A loop phenylalanine sits at the center of this site on the PpiC domain of foldase protein PrsA, ringed by hydrophobic side chains from an antibody Fv. All structures here are modeled, so every effect on binding is a prediction, not a measurement.

Target: PNTMNVSHILVKTEDEAKKVKKRLDAKEDFAKVAKEVSQDGSKDKGGLLGDISYSDSNLDPTFLKAAIALKEGAISNPVHTQFGYHIIKINS

Starting Fv: VH: QVQLVQSGAEVKKPGASVKVSCKAFGYTFTDYVIHWVRQAPGQGLEWVGWIIHGGDFTRYAQKFQGRVTMTRDTSISTAYMELSRLRSDDTAVYYCARFEFLTMTGLDSWGQGTMVTVSS VL: DIQMTQSPSSVSASVGDRVTIACQASQYISNYLNWYQQRPGKAPQLLIYKASSLQSGVPSRFSGSGSGTDFTLTINSLQPEDFATYYCQQDYNSPWTFGGGTKLEIK

Predicted structure:
């Protein structure tokens, strides 16, 4: 398949993103953390963005590059885009 | 039908503040970032900043930093831009426009514009 | 900041003509370039996003091309409603910046 299922959490600062990463590394539920702290509308869906095409994506270039570099099941370190700091998860 | 409806024209004196509203219809307000763009008479388009739903998460162009505040009220699907310490070169039409977050598909719907005139 | 330079600043053309408008970015922006049309007295309207993708409802006589730093809007077979000002805009990085505009006038 030429798609990935992606979730993310958006926060304002790198320090906030690092705290999110620590919680997720400690196996807190991604969707729960997203609903608590994420700053964009996907928070209401547990951070889920949905299926994203590797080749047809209209996503932010920095976000897309970081997402493509992750393996299935992986959760990124903080990713700094023009919108703030993201923690990205590849669900499948 | 997607629509952004802005508040009416304002005439202000130098040093005052103005607050422009932008009410959204026909879509899920929290899925979109609201951008503000202005256009001085006879001039081009100038980006002022954006606000993301999910907090008071904003980004402003440097020349407006410290004078602009963007807020929103999601219960009524309305975004606001307040510009303080007005001066004559702030005279412009101020537009709100929406942008689908992270999906770089441009500013696909614009409000009708709000003329703000600053004169002594 | 990424500077966007449009050329020409104005162009005169007749109904039926083919017109090309150029937009140059001061740095690499991949294909994160949008085009807007603004008719007199009206708000801008999105024509093309991501350099070459046509917004829904935009006539096929409009097309966009380019990548990196050099971009082009082409209007084939101009219609009376196409006489307007056209702006390019990058959304590759903040702050978002617009070109200075190209006014397309009837000859």
């Amino acid at each position: 398949p030429n798609t990935m299922n992606v979730s993310h959490i958006l926060v304002k600062t790198e320090d906030e993103a690092k705290k999110v990463k620590k919680r997720l590394d400690a196996k807190e539920d991604f969707a729960k953390v997203a609903k608590e702290v994420s700053q964009d509308g996907s928070k209401d869906k547990g951070g889920l963005l949905g299926d994203i095409s590797y080749s047809d994506s209209n996503l932010d270039p920095t976000f897309l590059k970081a997402a493509i570099a992750l393996k299935e099941g992986a959760i990124s370190n903080p990713v700094h885009t023009q919108f703030g700091y993201h923690i990205i998860k590849i669900n499948s | 039908q997607v629509q952004l409806v802005q508040s009416g024209a304002e005439v202000k004196k130098p040093g005052a503040s103005v607050k422009v509203s932008c009410k959204a219809f026909g879509y899920t307000f929290t899925d979109y970032v609201i951008h503000w763009v202005r256009q001085a008479p006879g001039q081009g388009l100038e980006w002022v900043g954006w606000i993301i739903h999910g907090g008071d998460f904003t980004r402003y162009a440097q020349k407006f930093q410290g004078r602009v505040t963007m807020t929103r009220d999601t219960s009524i699907s309305t975004a606001y831009m307040e510009l303080s310490r007005l001066r004559s070169d702030d005279t412009a039409v101020y537009y709100c426009a929406r942008f689908e977050f992270l999906t770089m598909t441009g500013l696909d719907s614009w409000g009708q514009g709000t003329m703000v005139t600053v004169s002594s | 900041d990424i500077q966007m330079t449009q050329s020409p600043s104005s162009v005169s053309a007749s109904v039926g003509d083919r017109v090309t408008i150029a937009c140059q970015a001061s740095q690499y922006i991949s294909n994160y370039l949008n085009w807007y049309q603004q008719r007199p007295g009206k708000a801008p309207q999105l024509l093309i996003y991501k350099a070459s993708s046509l917004q829904s409802g935009v006539p096929s006589r409009f097309s966009g091309s380019g990548s990196g730093t050099d971009f082009t809007l082409t209007i084939n077979s101009l219609q009376p409603e196409d006489f307007a000002t056209y702006y390019c805009q990058q959304d590759y990085n903040s702050p978002w910046t617009f070109g200075g505009g190209t006014k397309l006038e009837i000859k």

That phenylalanine is F83. Antibody residues are marked VH or VL and numbered sequentially along each chain; unmarked residues belong to the target. Each mutant is built on and compared with the baseline, the best design so far.

## Mutant 1

Relative to the starting baseline, VH M104I with VL D91N makes the predicted interaction stronger. At VH 104, in CDR-H3, isoleucine keeps the backbone hydrogen bond and packing with N58, but trades L59, D60 and F83 for P61. VL 91, in CDR-L3, sheds its charge while keeping its backbone bond to Q82. Either substitution could be responsible, and both are carried forward.

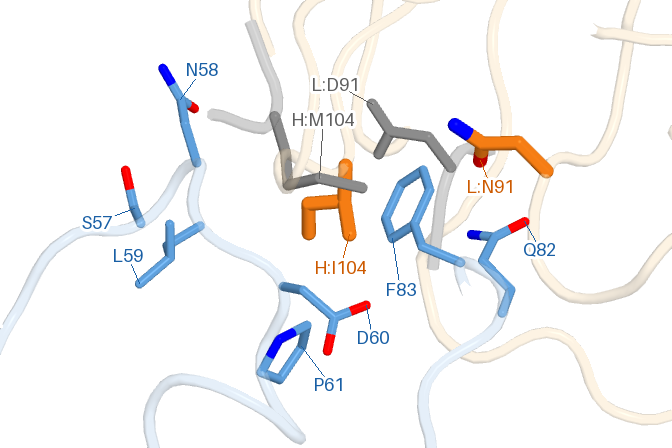
VH M104I and VL D91N near N58, P61 and Q82, with old side chains gray, new ones orange and target residues blue. Each close-up shows one of several predicted models, with close polar atoms joined by dashes; the discussion ignores those that don't recur across predictions.

## Mutant 2

The VH W50F, VH I104H variant shows far poorer predicted binding. The histidine gains a hydrogen bond to D60 but stops packing against N58. In CDR-H2, the smaller ring at VH 50 loses a faint contact with F83, and VH F57 leaves L10, V11 and Q39. The new polar contact apparently cannot repay the lost packing.

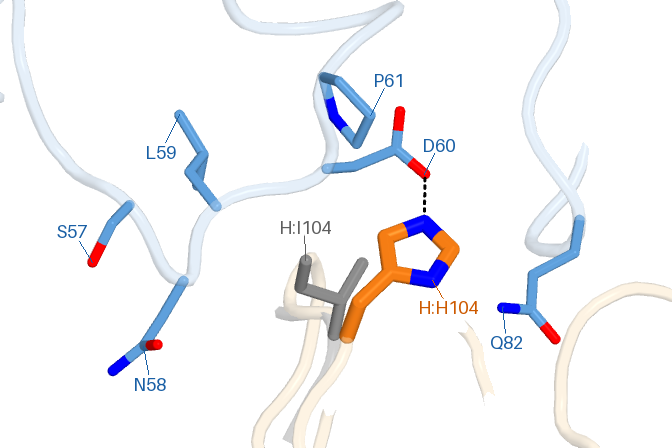
VH I104H beside N58, D60 and P61.

## Mutant 3

In the variant with VH I52M, VH G54N and VH I104M, modeled recognition is poorer than in the baseline. The asparagine settles against Q39, but VH 52 loses D40, and neither VH 104 nor VH T103 still packs against N58. Branched isoleucine may hold these loops better than flexible methionine, though no substitution is isolated.

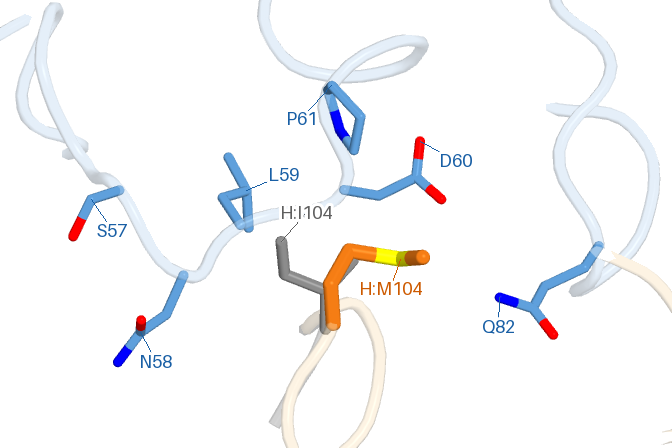
VH I104M beside N58, D60 and P61.

## Mutant 4

With VH H53P, VH F101Y and VL S94L, the complex is predicted to stay about as stable as before. The tyrosine in CDR-H3 hydrogen-bonds to D40 but gives up the phenylalanine's contacts with H8 and L10. Proline removes glancing contacts with Q39, D40 and G41, while leucine just reaches Q82. The baseline stands.

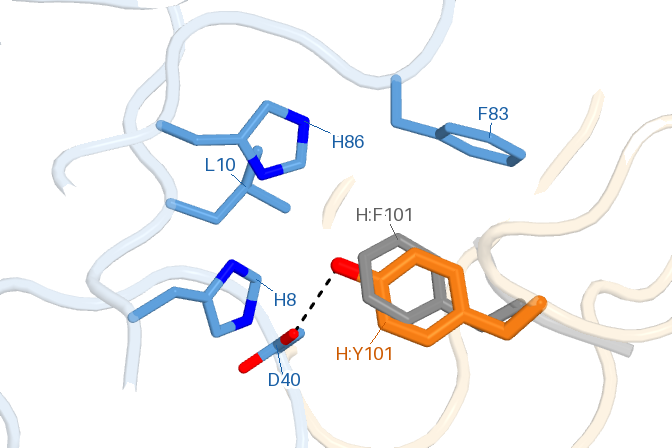
VH F101Y among H8, L10, D40 and F83.

## Mutant 5

Set against the baseline, the variant with VH F101Y, VL Y32H and VL S94L is a weaker predicted binder. The tyrosine again bonds to D40 and loses L10, and neighboring VH L102 shifts from L59 to L49. In CDR-L1, histidine rests on P61 as its predecessor did, so the CDR-H3 shift is a plausible cause.

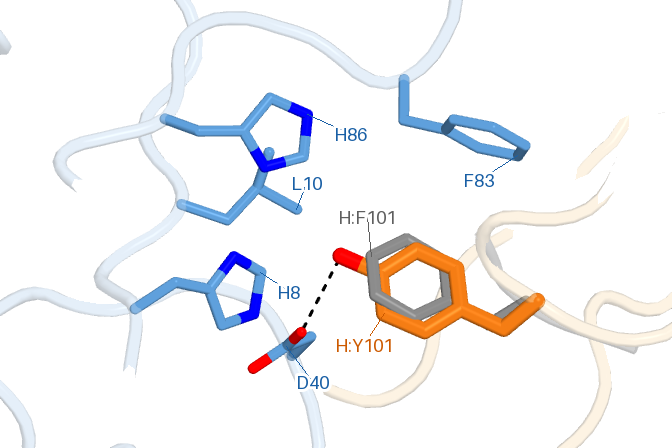
VH F101Y near H8, L10 and D40.

## Mutant 6

Relative to the baseline, combining VH H53P, VH F101Y and VL Y32H weakens the computed interaction. The tyrosine bonds to D40 but leaves H8 and L10, VH L102 again exchanges L59 for L49, and VL H32 only grazes P61. Packing seems to loosen in both chains.

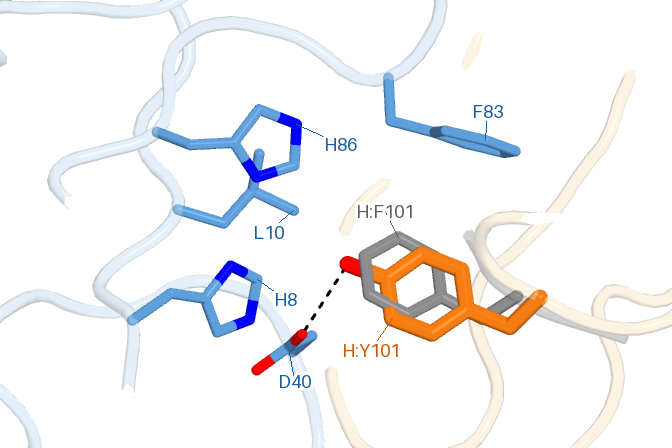
VH F101Y with D40, F83 and H86.

## Mutant 7

The VH R59S, VL Y32M variant shows essentially unchanged predicted binding. Serine loses the arginine's hydrogen bond to the Q82 backbone, and methionine leaves P61 to brush Q82. Those contacts may be dispensable, or offset by new packing of VH H53 against Q39 and VL K50 against N58. Neither substitution is kept.

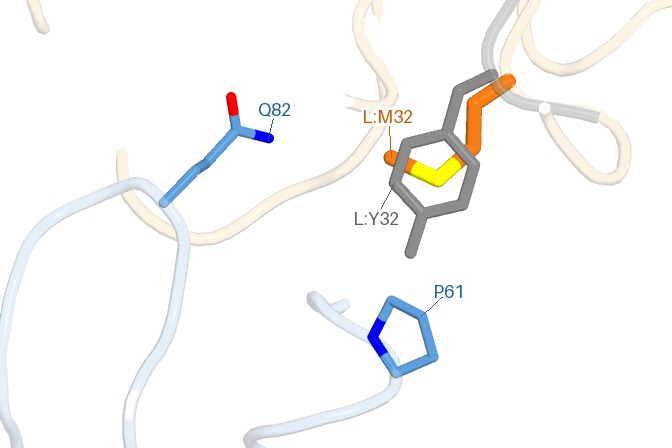
VL Y32M near P61 and Q82.

## Mutant 8

With VH F101Y alone, predicted recognition is far poorer than in the baseline. The ring still meets H8, L10, D40 and F83, and adds a hydrogen bond to D40. However, VH I52 loses D40, VH L102 moves from L59 to L49, and VL K50 loses its bond to the S57 backbone. Burying a hydroxyl takes room and strips it of water, which may cost more than the bond returns.

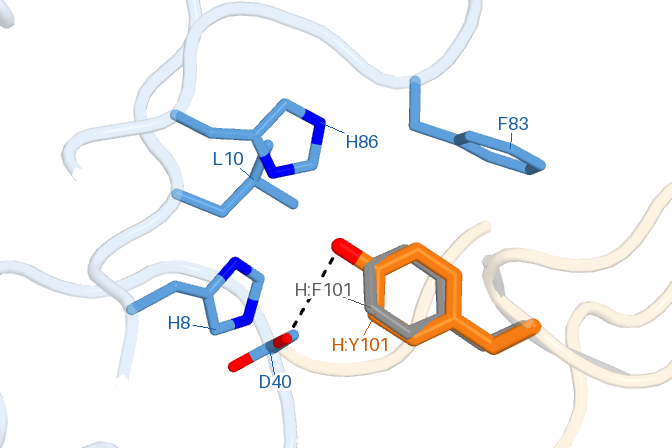
VH F101Y beside H8, L10, D40 and F83.

## Mutant 9

Owing to VH F57D, VH L102N and VL Y92H, the modeled complex weakens sharply. In the baseline, VH F57 covers L10, V11, K12, Q39 and F83, VH L102 lies against L59 and F63, and VL Y92 skims Q82. Making both hydrophobic VH anchors polar is a likely cause, but the new pose is too uncertain to interpret.

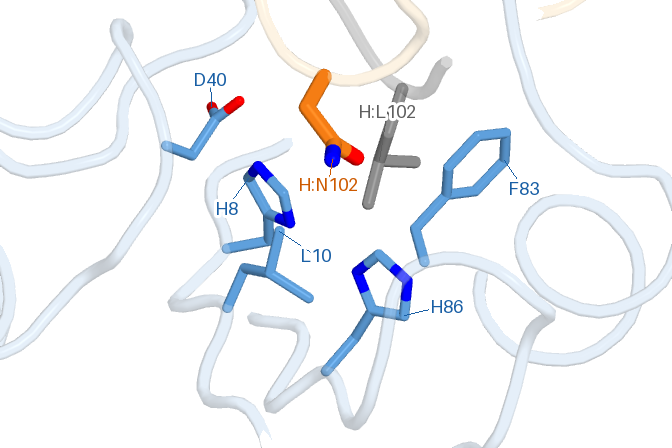
VH L102N near H8, L10 and F83, with the old binder superimposed on the new pose.

## Mutant 10

The VH F101Y, VL S94L variant is expected to be a weaker binder than the baseline. The tyrosine gains its D40 bond and loses L10, while VH L102 again leaves L59. The penalty is smaller than for tyrosine alone, suggesting that VL L94 helps, although its light touch on Q82 hardly explains why.

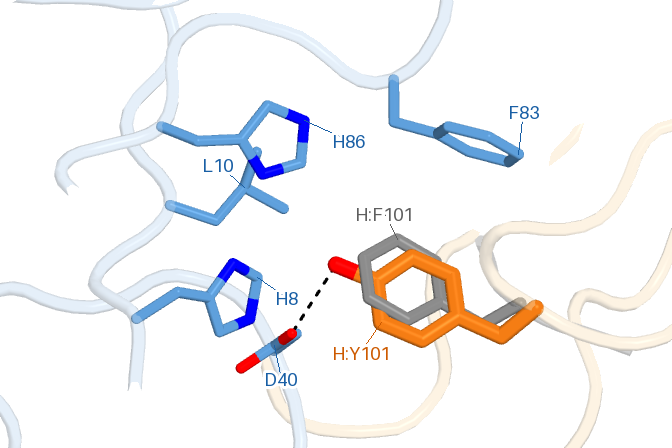
VH F101Y with L10, D40 and F83.

## Mutant 11

Relative to the baseline, VH F101V with VH T103Y makes the predicted interaction weaker. Valine loses H8 and L10 and scarcely reaches D40 and F83, while the tyrosine adds L59 to the existing N58 contact. Valine is probably too small to fill the ring's place.

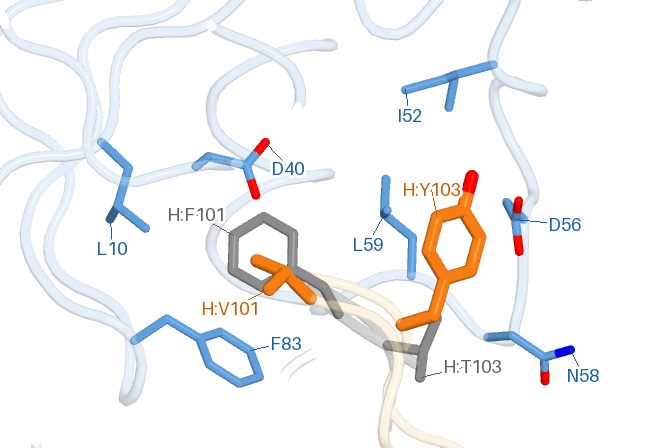
VH F101V and VH T103Y near D40, N58, L59 and F83.

## Mutant 12

The variant with VH G54Y, VH F99N and VL K50E shows poorer computed binding. The tyrosine merely brushes D44, and asparagine loosens the hold on F83. In CDR-L2, glutamate loses the lysine's hydrogen bonds to S57 and N58; a carboxylate cannot donate them. Either loss could matter.

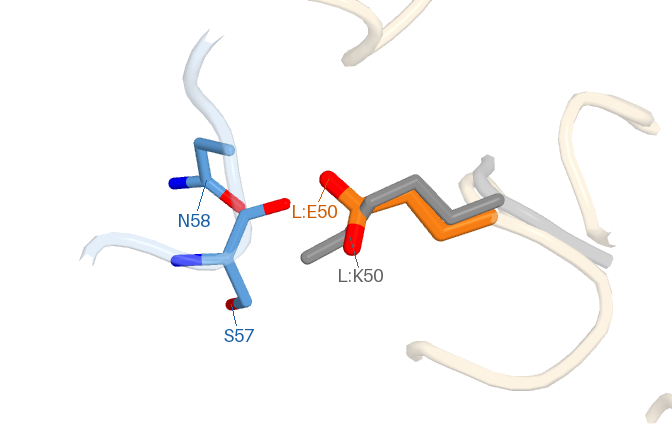
VL K50E beside S57 and N58.

## Mutant 13

With VH V33L, VH I52F and VH E100D, predicted recognition falls below that of the baseline. Leucine reaches F83 from CDR-H1, but VH 52 trades F83 for L10 and Q39, and VH F57 also loses F83. VH 100 has no lasting target contact either way. Enlarging both hydrophobic residues may crowd this area.

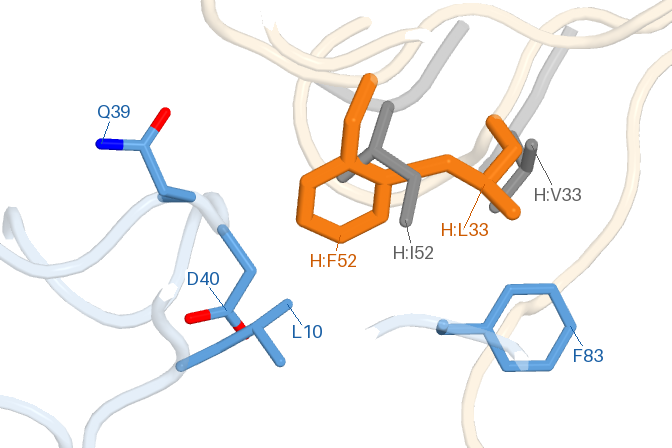
VH I52F and VH V33L near L10, Q39, D40 and F83.

## Mutant 14

Owing to VH H53P, VL Y32H and VL S94L, the complex is predicted to strengthen slightly. Proline drops the faint contacts around Q39, histidine keeps P61, and leucine brushes Q82. These contacts do not explain the gain, though proline might stiffen CDR-H2. All three substitutions join the baseline.

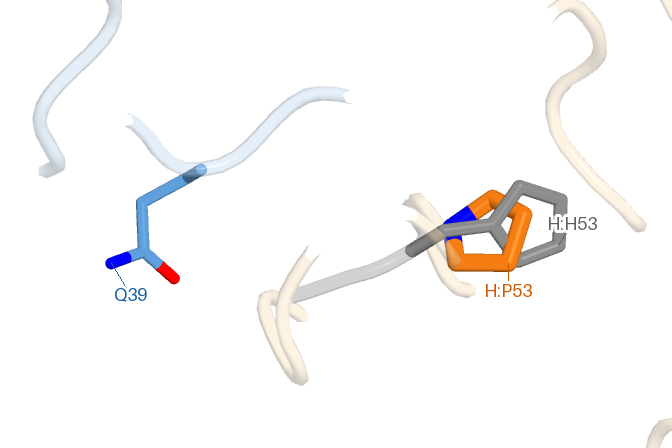
VH H53P near Q39.

## Mutant 15

Set against this baseline, the VH V33M variant is a stronger predicted binder. Valine only grazes F83, whereas methionine packs against it, with no other contact changes. Its longer, polarizable side chain probably fills space beside the aromatic ring. The substitution is kept.

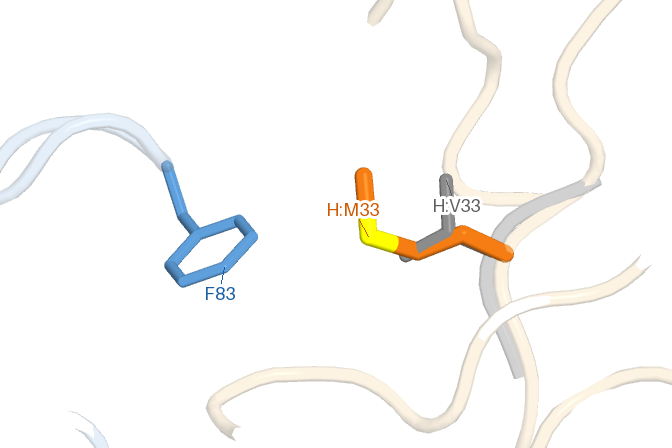
VH V33M beside F83.

## What the target wants

The best design carries VH V33M, H53P and M104I with VL Y32H, D91N and S94L. Its interface is confidently modeled, and its predicted binding is far better than that of the start.

Final Fv: VH: QVQLVQSGAEVKKPGASVKVSCKAFGYTFTDYMIHWVRQAPGQGLEWVGWIIPGGDFTRYAQKFQGRVTMTRDTSISTAYMELSRLRSDDTAVYYCARFEFLTITGLDSWGQGTMVTVSS VL: DIQMTQSPSSVSASVGDRVTIACQASQYISNHLNWYQQRPGKAPQLLIYKASSLQSGVPSRFSGSGSGTDFTLTINSLQPEDFATYYCQQNYNLPWTFGGGTKLEIK

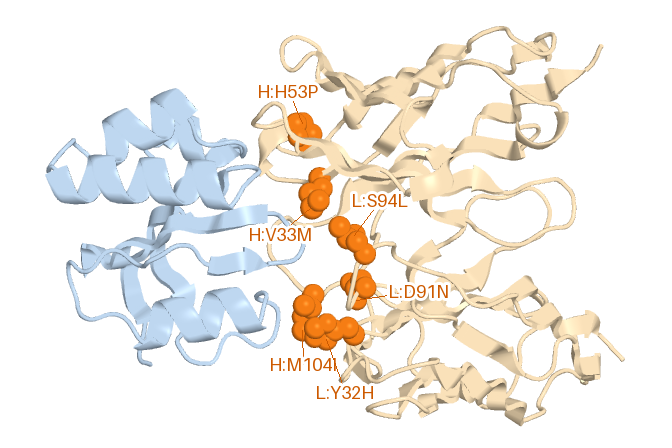
The final complex, with the target pale blue, the binder pale orange and side chains that differ from the start as orange spheres.

The predictions favor a hydrophobic enclosure for F83, formed by VH M33 and the aromatic VH W50, F57, F99 and F101. They also favor leucine at VH 102 against L59 and F63, and isoleucine at VH 104 against N58 and P61, with backbone bonds to D60 and N58 respectively. Hydrogen bonds from VL K50 to S57 and N58, and from VL W96 and the VL N91 backbone to Q82, supply polar anchors.

The clearest thing to avoid is tyrosine at VH 101, despite its extra hydrogen bond. Combined substitutions argue more tentatively against shrinking that ring, making VH 57, 99 or 102 polar, replacing VH I52, or reversing the charge of VL K50. Overall, the models favor closer nonpolar packing around F83 that leaves neighboring contacts undisturbed.